A phenylalanine, flanked by aliphatic side chains and ringed by charges, marks the helical face of carbon monoxide dehydrogenase subunit G to which this 67-residue helical minibinder was directed. All structures and effects described here came from computation, and none was measured at the bench.

The target sequence was: MLDIAVLYNKYKFLGHEFLTWLWFTLENDPESLKDEEGMPVLLSVGNRIVLEVIRDESTVESVTIKGDNADLTEGIVAIRKGALVTEISLSYKKGDLGWTFTLKGENFNITGLKTPETPPVESGDETEGAVIDKLFLSREVVDLTGGLFRSFVRQRISETWKKETVPAIKRWLTA

The starting binder was: MDFLSLFSKILNNESNQETLKKGYKGKESPEEFLSRVKKKVLERTPPEEKKEVDEAIDEVFKKLFGL

Structure prediction before any mutation:
């Protein structure tokens, strides 16, 4: 089994490709997302996507897509011009629990994280229990994104990438 | 960055640090609060990660509470 820590260190330069692939997958084949146990991952695009292209060493052009009806056309045009997704807001559901967060490709930082609510703390309660629950609810997102990145890398370095995934992305960009 | 760095990044996340500060009610010493939080986190931590998580919790509490 590929160690996730080794994987992150070896392939972190692929962070923006990973987010671009993730957005493509969420728009075109969200049912294909599985965790490492083969169970469906219920993930959807949130209210913000940032795409960037580096034209030369000193020039970065960026496009920000906002709102529930994010303009797919604007993002697709940006990718045609060589942009990659650098930030994507996501909504993750696991049973009745929901998280929202923003994932950044450069360093895999997670920002704007909203975890499911923990029960209110009562007088005399163990307040550390609520703190611990929130920390481990936050870890769910780390584990999710790590698993998805591991799956992406396996595909990215396989024959499937060249033979199936790249053509599918090209069809998406030209449709 | 390795997997243990990602969990330490969660501990150093500003939202989670606010949660830690708000969870400390000041009715006990910060050392007592640290001891309870650390015990519960480590109980849920895989054995191979325990040392690094232990150290990360100590560093965060030192920063937040002056320990």
């Amino acid at each position: 089994m590929l160690d996730i820590a080794v994987l992150y260190n070896k392939y972190k330069f692929l962070g923006h490709e990973f987010l671009t692939w993730l957005w493509f997958t969420l728009e075109n084949d969200p049912e294909s997302l599985k965790d490492e146990e083969g169970m469906p991952v219920l993930l959807s695009v949130g209210n913000r996507i940032v795409l960037e292209v580096i034209r030369d060493e000193s020039t970065v052009e960026s496009v920000t897509i906002k709102g529930d009806n994010a303009d797919l056309t604007e993002g697709i045009v940006a990718i045609r011009k060589g942009a990659l997704v650098t930030e994507i807001s996501l909504s993750y559901k696991k049973g009745d629990l929901g998280w929202t967060f923003t994932l950044k490709g450069e360093n895999f930082n997670i920002t704007g994280l909203k975890t499911p609510e923990t029960p209110p703390v009562e007088s005399g309660d163990e307040t550390e229990g609520a703190v611990i629950d929130k920390l481990f609810l936050s870890r769910e997102v780390v584990d999710l994104t790590g698993g998805l990145f591991r799956s992406f890398v396996r595909q990215r370095i396989s024959e499937t990438w060249k033979k199936e995934t790249v053509p599918a992305i090209k069809r998406w960009l030209t449709a | 960055m390795d997997f243990l760095s990602l969990f330490s990044k969660i501990l150093n996340n500003e939202s989670n640090q606010e949660t830690l500060k708000k969870g400390y009610k000041g009715k006990e010493s910060p050392e007592e609060f640290l001891s309870r939080v650390k015990k519960k986190v480590l109980e849920r931590t895989p054995p191979e990660e325990k040392k690094e998580v232990d150290e990360a919790i100590d560093e965060v509490f030192k920063k937040l509470f002056g320990l």

That phenylalanine was the target's F136, which formed a nonpolar strip with V131, I132 and L135. The acidic E126 and E128 lay toward one end and R139 toward the other, with a strand around I110 alongside. Below, residues numbered above 100 are the target's, and the rest are the binder's.

The first variant combined L34→R in helix 3 with T45→A in the following loop, and predicted affinity rose. Neither position explained the gain directly: 34 had no steady target contact before or after, and 45 only grazed F136. The pose shifted, however, and M1 formed backbone hydrogen bonds with N107 and F108 while K9 lost its bonds to N107 and N109. Both substitutions were carried forward.

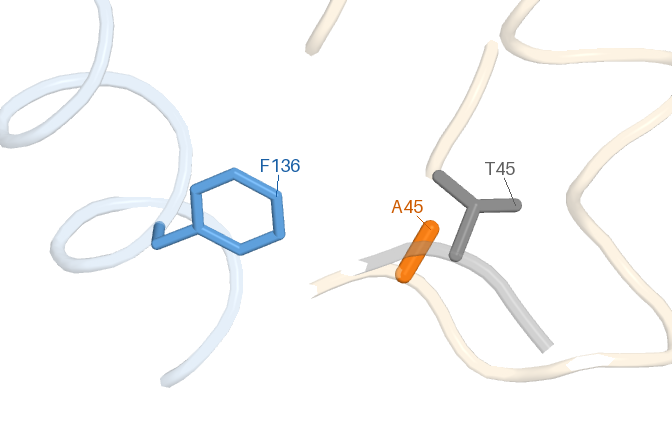
T45→A beside F136, with the old side chain in gray, the new one in orange and target residues in blue. In every panel, a dashed line is a polar contact in that particular model; the description keeps to bonds found in a majority of the models.

L6→Y in helix 1, together with E49→D in helix 4, was predicted to be damaging. The tyrosine kept leucine's packing on L113 and V142, lost S138 and added a hydrogen bond to the I110 backbone. Aspartate, one methylene shorter than glutamate, no longer made the salt bridge to R139. That loss was a plausible cause, though the tyrosine may have contributed.

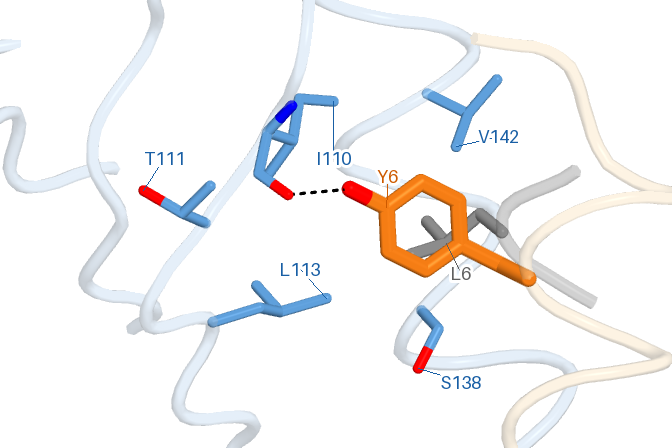
L6→Y with the target's I110, L113, S138 and V142.

With K40→E alone in helix 3, predicted affinity fell sharply, and the binder could not be placed reliably. The lysine had paired with E128 and laid its aliphatic stem on I132. Reversing the charge presumably turned attraction into repulsion at this acidic patch.

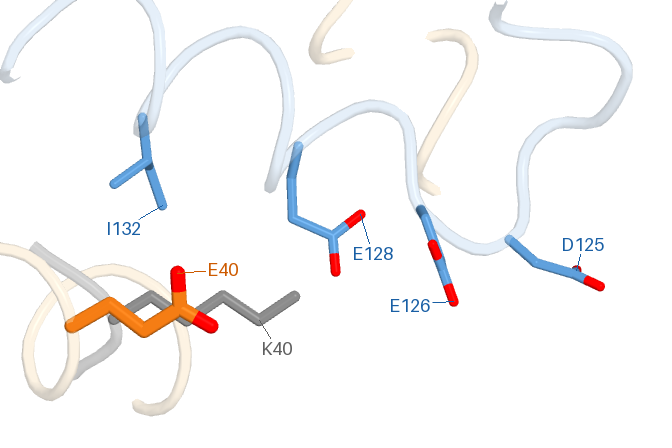
K40→E near the target's E126, E128 and I132.

G23→H in helix 2 with K40→R also had a strongly negative predicted effect, leaving no trustworthy pose. Arginine preserved the charge, so repulsion could not be the explanation here. Its broader head may have fitted poorly, or histidine may have crowded the spot where glycine had skimmed T127 and E128.

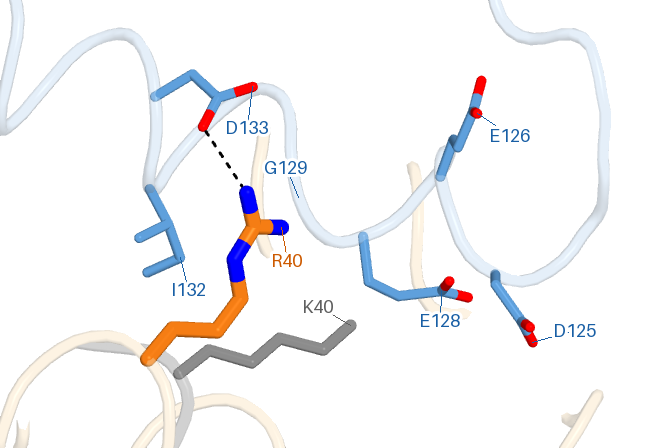
K40→R among the target's E126, E128, I132 and D133.

Pairing L20→T in helix 2 with E49→D was predicted to be severely damaging, and the docking became uncertain. L20 had packed against E128, and threonine is shorter, more polar and less comfortable in a helix. Since the earlier variant with D49 had kept its pose, suspicion fell mainly on position 20.

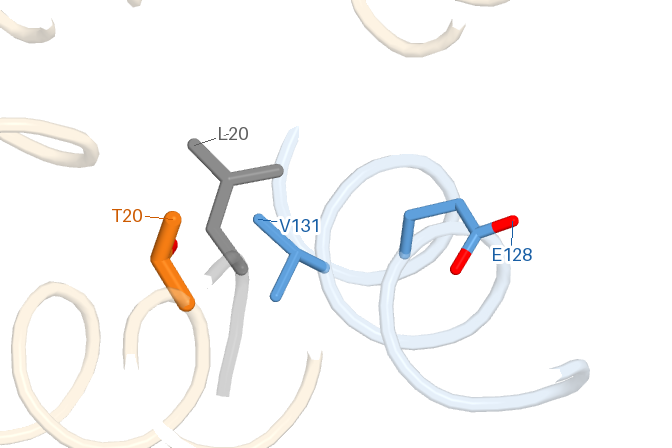
L20→T beside the target's E128 and V131.

For P46→K, in the loop after helix 3, the predicted effect was positive. Lysine retained proline's packing on R139 and reached D143 to make a salt bridge, which probably outweighed the loss of the one between K25 and D125. This variant became the running best.

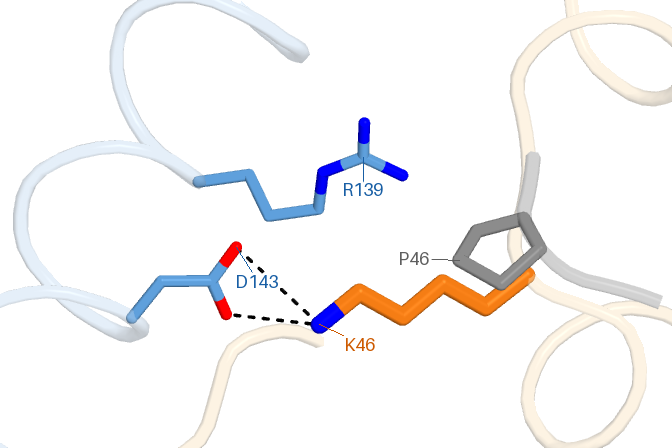
P46→K with the target's R139 and D143.

Two substitutions in helix 1, F3→W and F7→M, raised predicted affinity further. The larger indole kept the contacts with F136 and R139 and extended to L135, on which methionine packed just as F7 had. L6 also gained L135, while L11 lost it. Broader coverage of the nonpolar strip was a likely benefit, although neither substitution was tested alone. Both were kept.

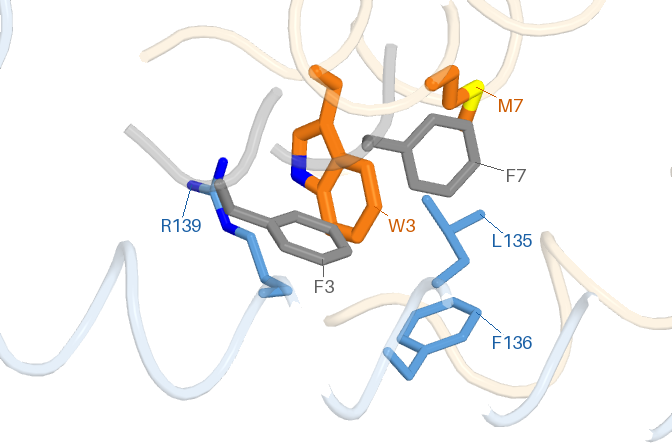
F3→W and F7→M against the target's L135, F136 and R139, with the old binder laid onto the new pose.

Predicted affinity fell when W3→L was combined with T19→E in helix 2. Leucine held on to R139 but let go of L135 and F136. Glutamate only brushed T127 and V131, where threonine had packed, and it brought a negative charge near E128. Either change could have been costly.

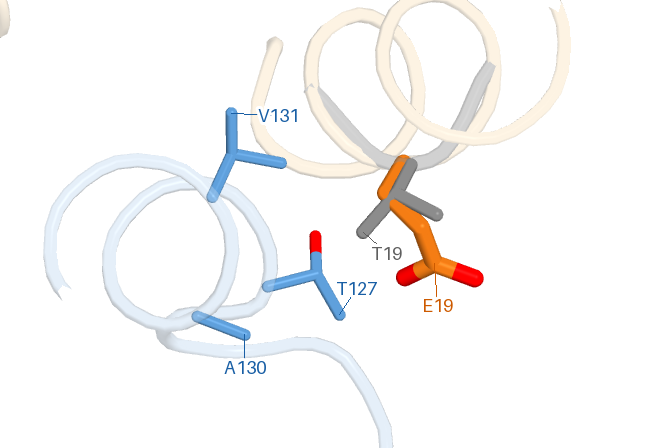
T19→E near the target's T127, A130 and V131.

W3→L with R44→K in helix 3 was likewise predicted to be damaging. Leucine again reached only R139. Lysine preserved arginine's salt bridge with D133 and its packing on F136, but lost I132. The recurring loss at position 3 suggested that leucine was too small there, without clearing its partner substitutions.

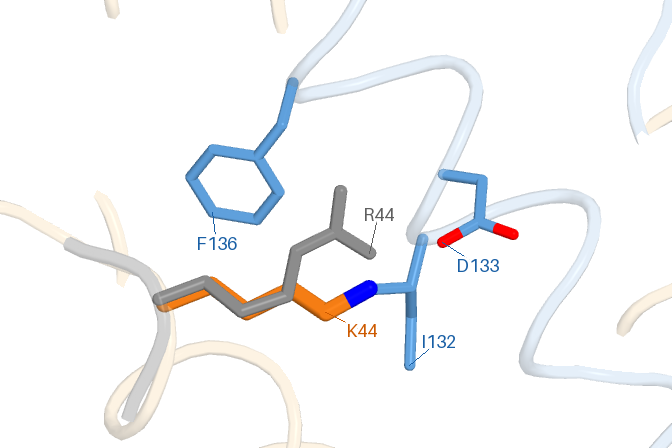
R44→K with the target's I132, D133 and F136.

The predicted effect of W3→E with L6→Y was strongly negative, and no dependable complex emerged. Both original residues had packed on L135 and R139. Tyrosine at 6 had been compatible with a defined pose in an earlier background, so a carboxylate facing the nonpolar strip was the likelier problem.

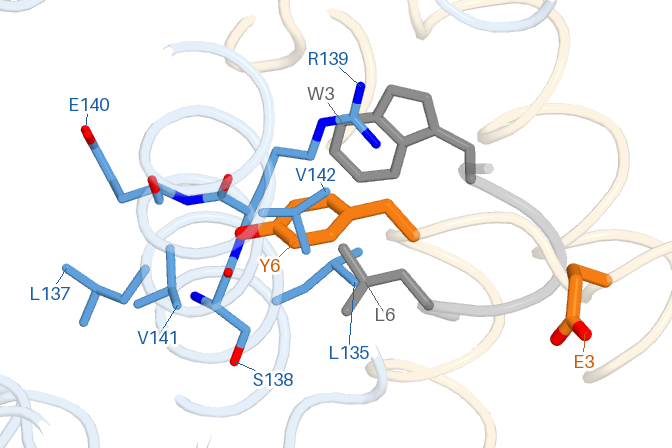
W3→E and L6→Y near the target's L135, S138, R139 and V142, with the variant laid onto the earlier design's pose.

S35→E in helix 3 was predicted to be tolerated, with essentially no change. Neither side chain touched the target steadily, which was probably why the added charge mattered so little. The running best stayed as it was.

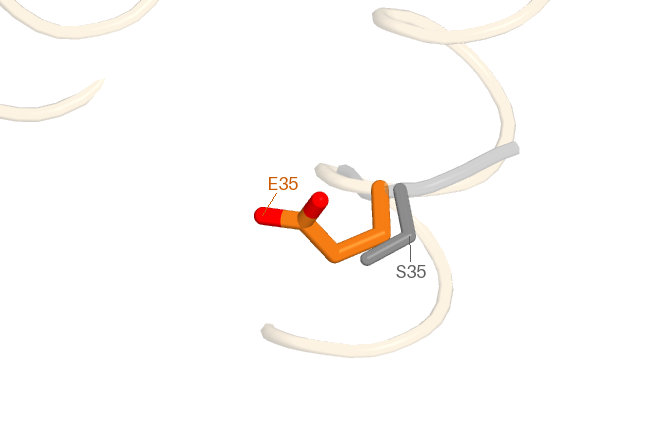
S35→E, with no target residue close enough to be drawn.

When W3→E was paired with K22→S in helix 2, predicted affinity fell steeply, and the pose was again unresolved. The substitutions removed both the indole spanning L135, F136 and R139 and the lysine that had packed on T127. Two such results with different partners pointed to glutamate at 3, despite the positive R139 nearby.

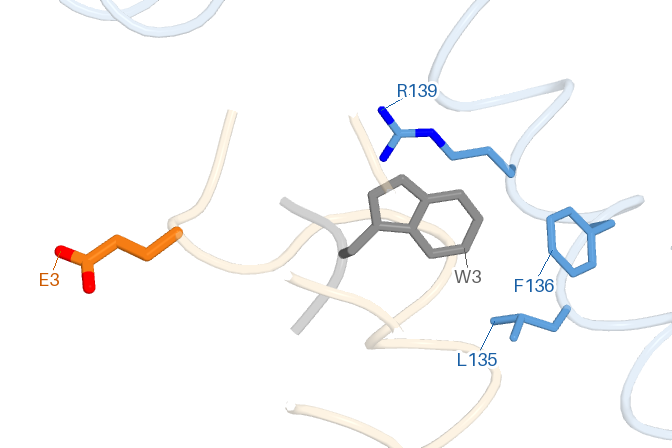
W3→E by the target's L135, F136 and R139, with the variant laid onto the earlier design's pose.

A45→L left predicted affinity about level. Leucine packed on F136, which alanine had only grazed, but L6 lost L135, and M1 moved from R139 and V142 back to the target's strand. These changes may have offset one another, and the substitution was not kept.

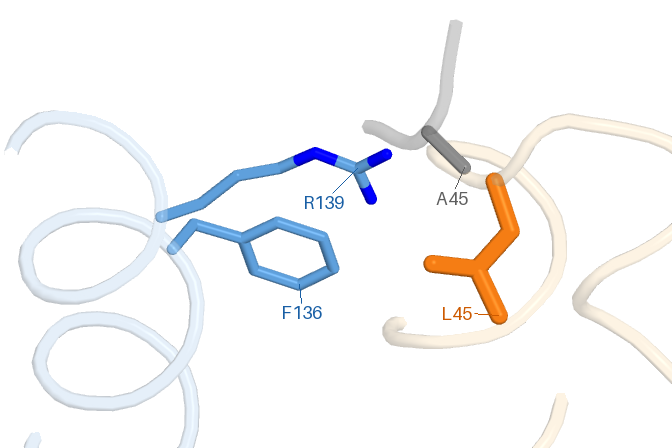
A45→L next to the target's F136 and R139.

The predicted effect of K25→R, in the loop after helix 2, was neutral. Arginine made a salt bridge with D125, which lysine had scarcely reached. An exposed ion pair often gains little over hydration, which might explain the lack of benefit. The lysine was retained.

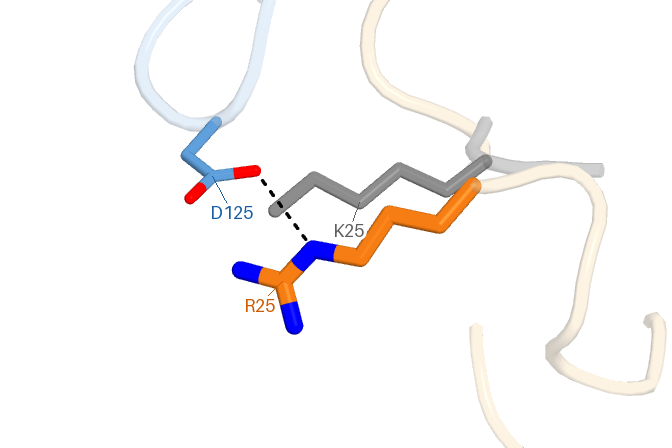
K25→R beside the target's D125.

L20→T with E49→R was predicted to be highly damaging, with no convincing placement of the binder. E49 had paired with R139 while lying close to the like-charged D143. Arginine could have suited D143 but would have repelled R139. As the variant also replaced the leucine packed on E128, the charge reversal could not be judged alone.

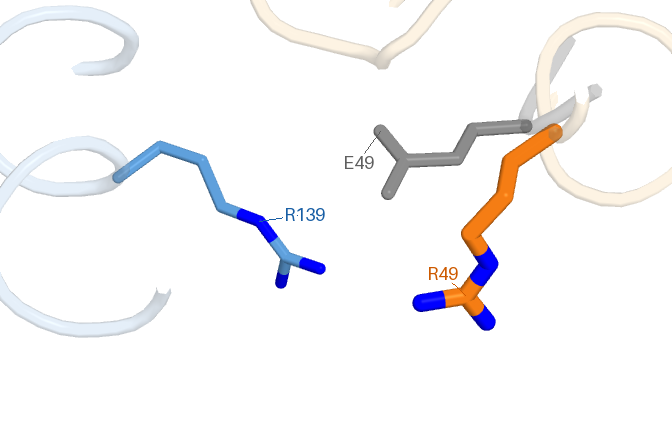
E49→R near the target's R139, with the variant laid onto the earlier design's pose.

K9→E in helix 1 and L20→K together lowered predicted affinity greatly and left the binding mode undefined. K9 had donated a hydrogen bond to the I110 backbone, which a glutamate side chain could not do. Lysine at 20 might have seemed a match for E128, yet every variant that replaced this leucine lost its pose. That hinted at a need for nonpolar bulk, though a second substitution was always present.

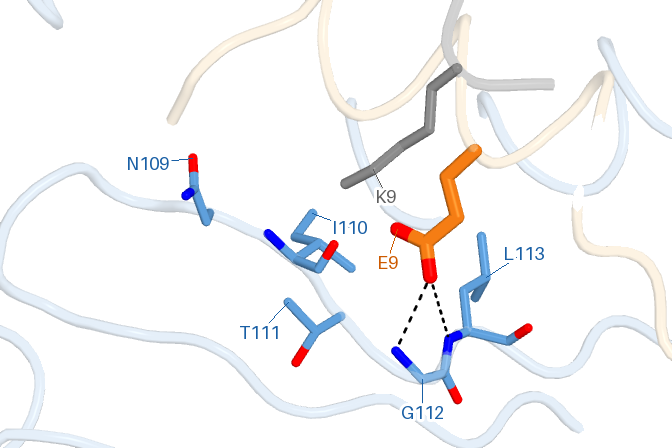
K9→E alongside the target's N109, I110 and T111.

D2→N near the N-terminus, with T19→S, was predicted to be tolerated, bringing no clear gain or loss. Position 2 stayed in only glancing contact with R139. At 19, packing on T127 and V131 gave way to a hydrogen bond from the binder's backbone to T127, apparently an even trade. Neither substitution was adopted.

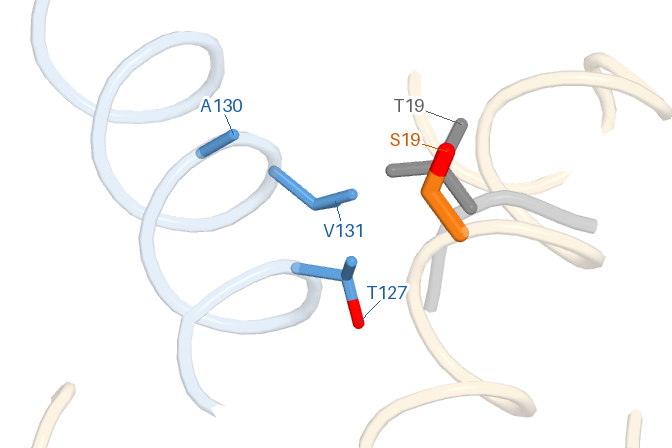
T19→S with the target's T127, A130 and V131.

F33→Y in helix 3 with A56→I in helix 4 was predicted to be advantageous. Tyrosine packed on E128, where phenylalanine had made no steady contact in the running best, and M1 regained its backbone bonds with N107 and F108. Those bonds had also returned in variants that did not improve, so they were unlikely to be the whole cause. Position 56 stayed off the interface, and any contribution was presumably indirect. Both substitutions were kept.

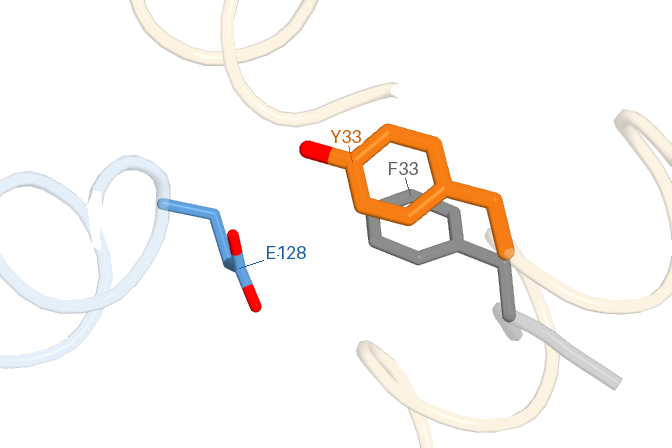
F33→Y against the target's E128.

That variant was the best overall, with a confidently modelled interface and a predicted affinity far above the starting design's. It carried F3→W, F7→M, F33→Y, L34→R, T45→A, P46→K and A56→I.

Its sequence was: MDWLSLMSKILNNESNQETLKKGYKGKESPEEYRSRVKKKVLERAKPEEKKEVDEIIDEVFKKLFGL

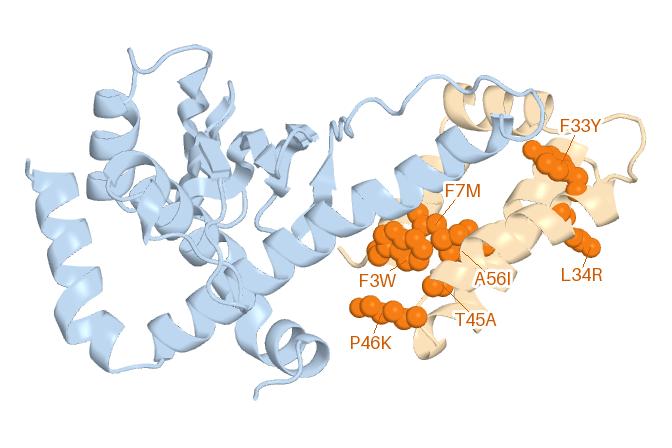
The final complex, with the target in pale blue, the binder in pale orange and the side chains that differ from the start as orange spheres.

The predictions favored a nonpolar center bordered by matched charges. Position 3 did best with a large aromatic, and in the final model W3 covered L135, F136, R139 and V142. M7, I10, L11 and V41 added nonpolar packing on L135, and L20 sat on V131. Along the edge, M1 and K9 hydrogen-bonded to the target's backbone, while Y33 lay on E128.

Around that center, the models favored positive side chains facing the acidic residues, with R36 on E128, K40 on E126 and E128, and R44 on D133, and a full-length glutamate at 49 facing R139. Lysine at 46 helped when introduced, although the final model showed it near the like-charged R139 and without its D143 bridge. The clearest thing to avoid was an acid at 40, followed, on the evidence of paired substitutions, by a smaller or acidic residue at 3 and a polar one at 20. Extra contacts at 25 and 45 brought no predicted advantage on their own.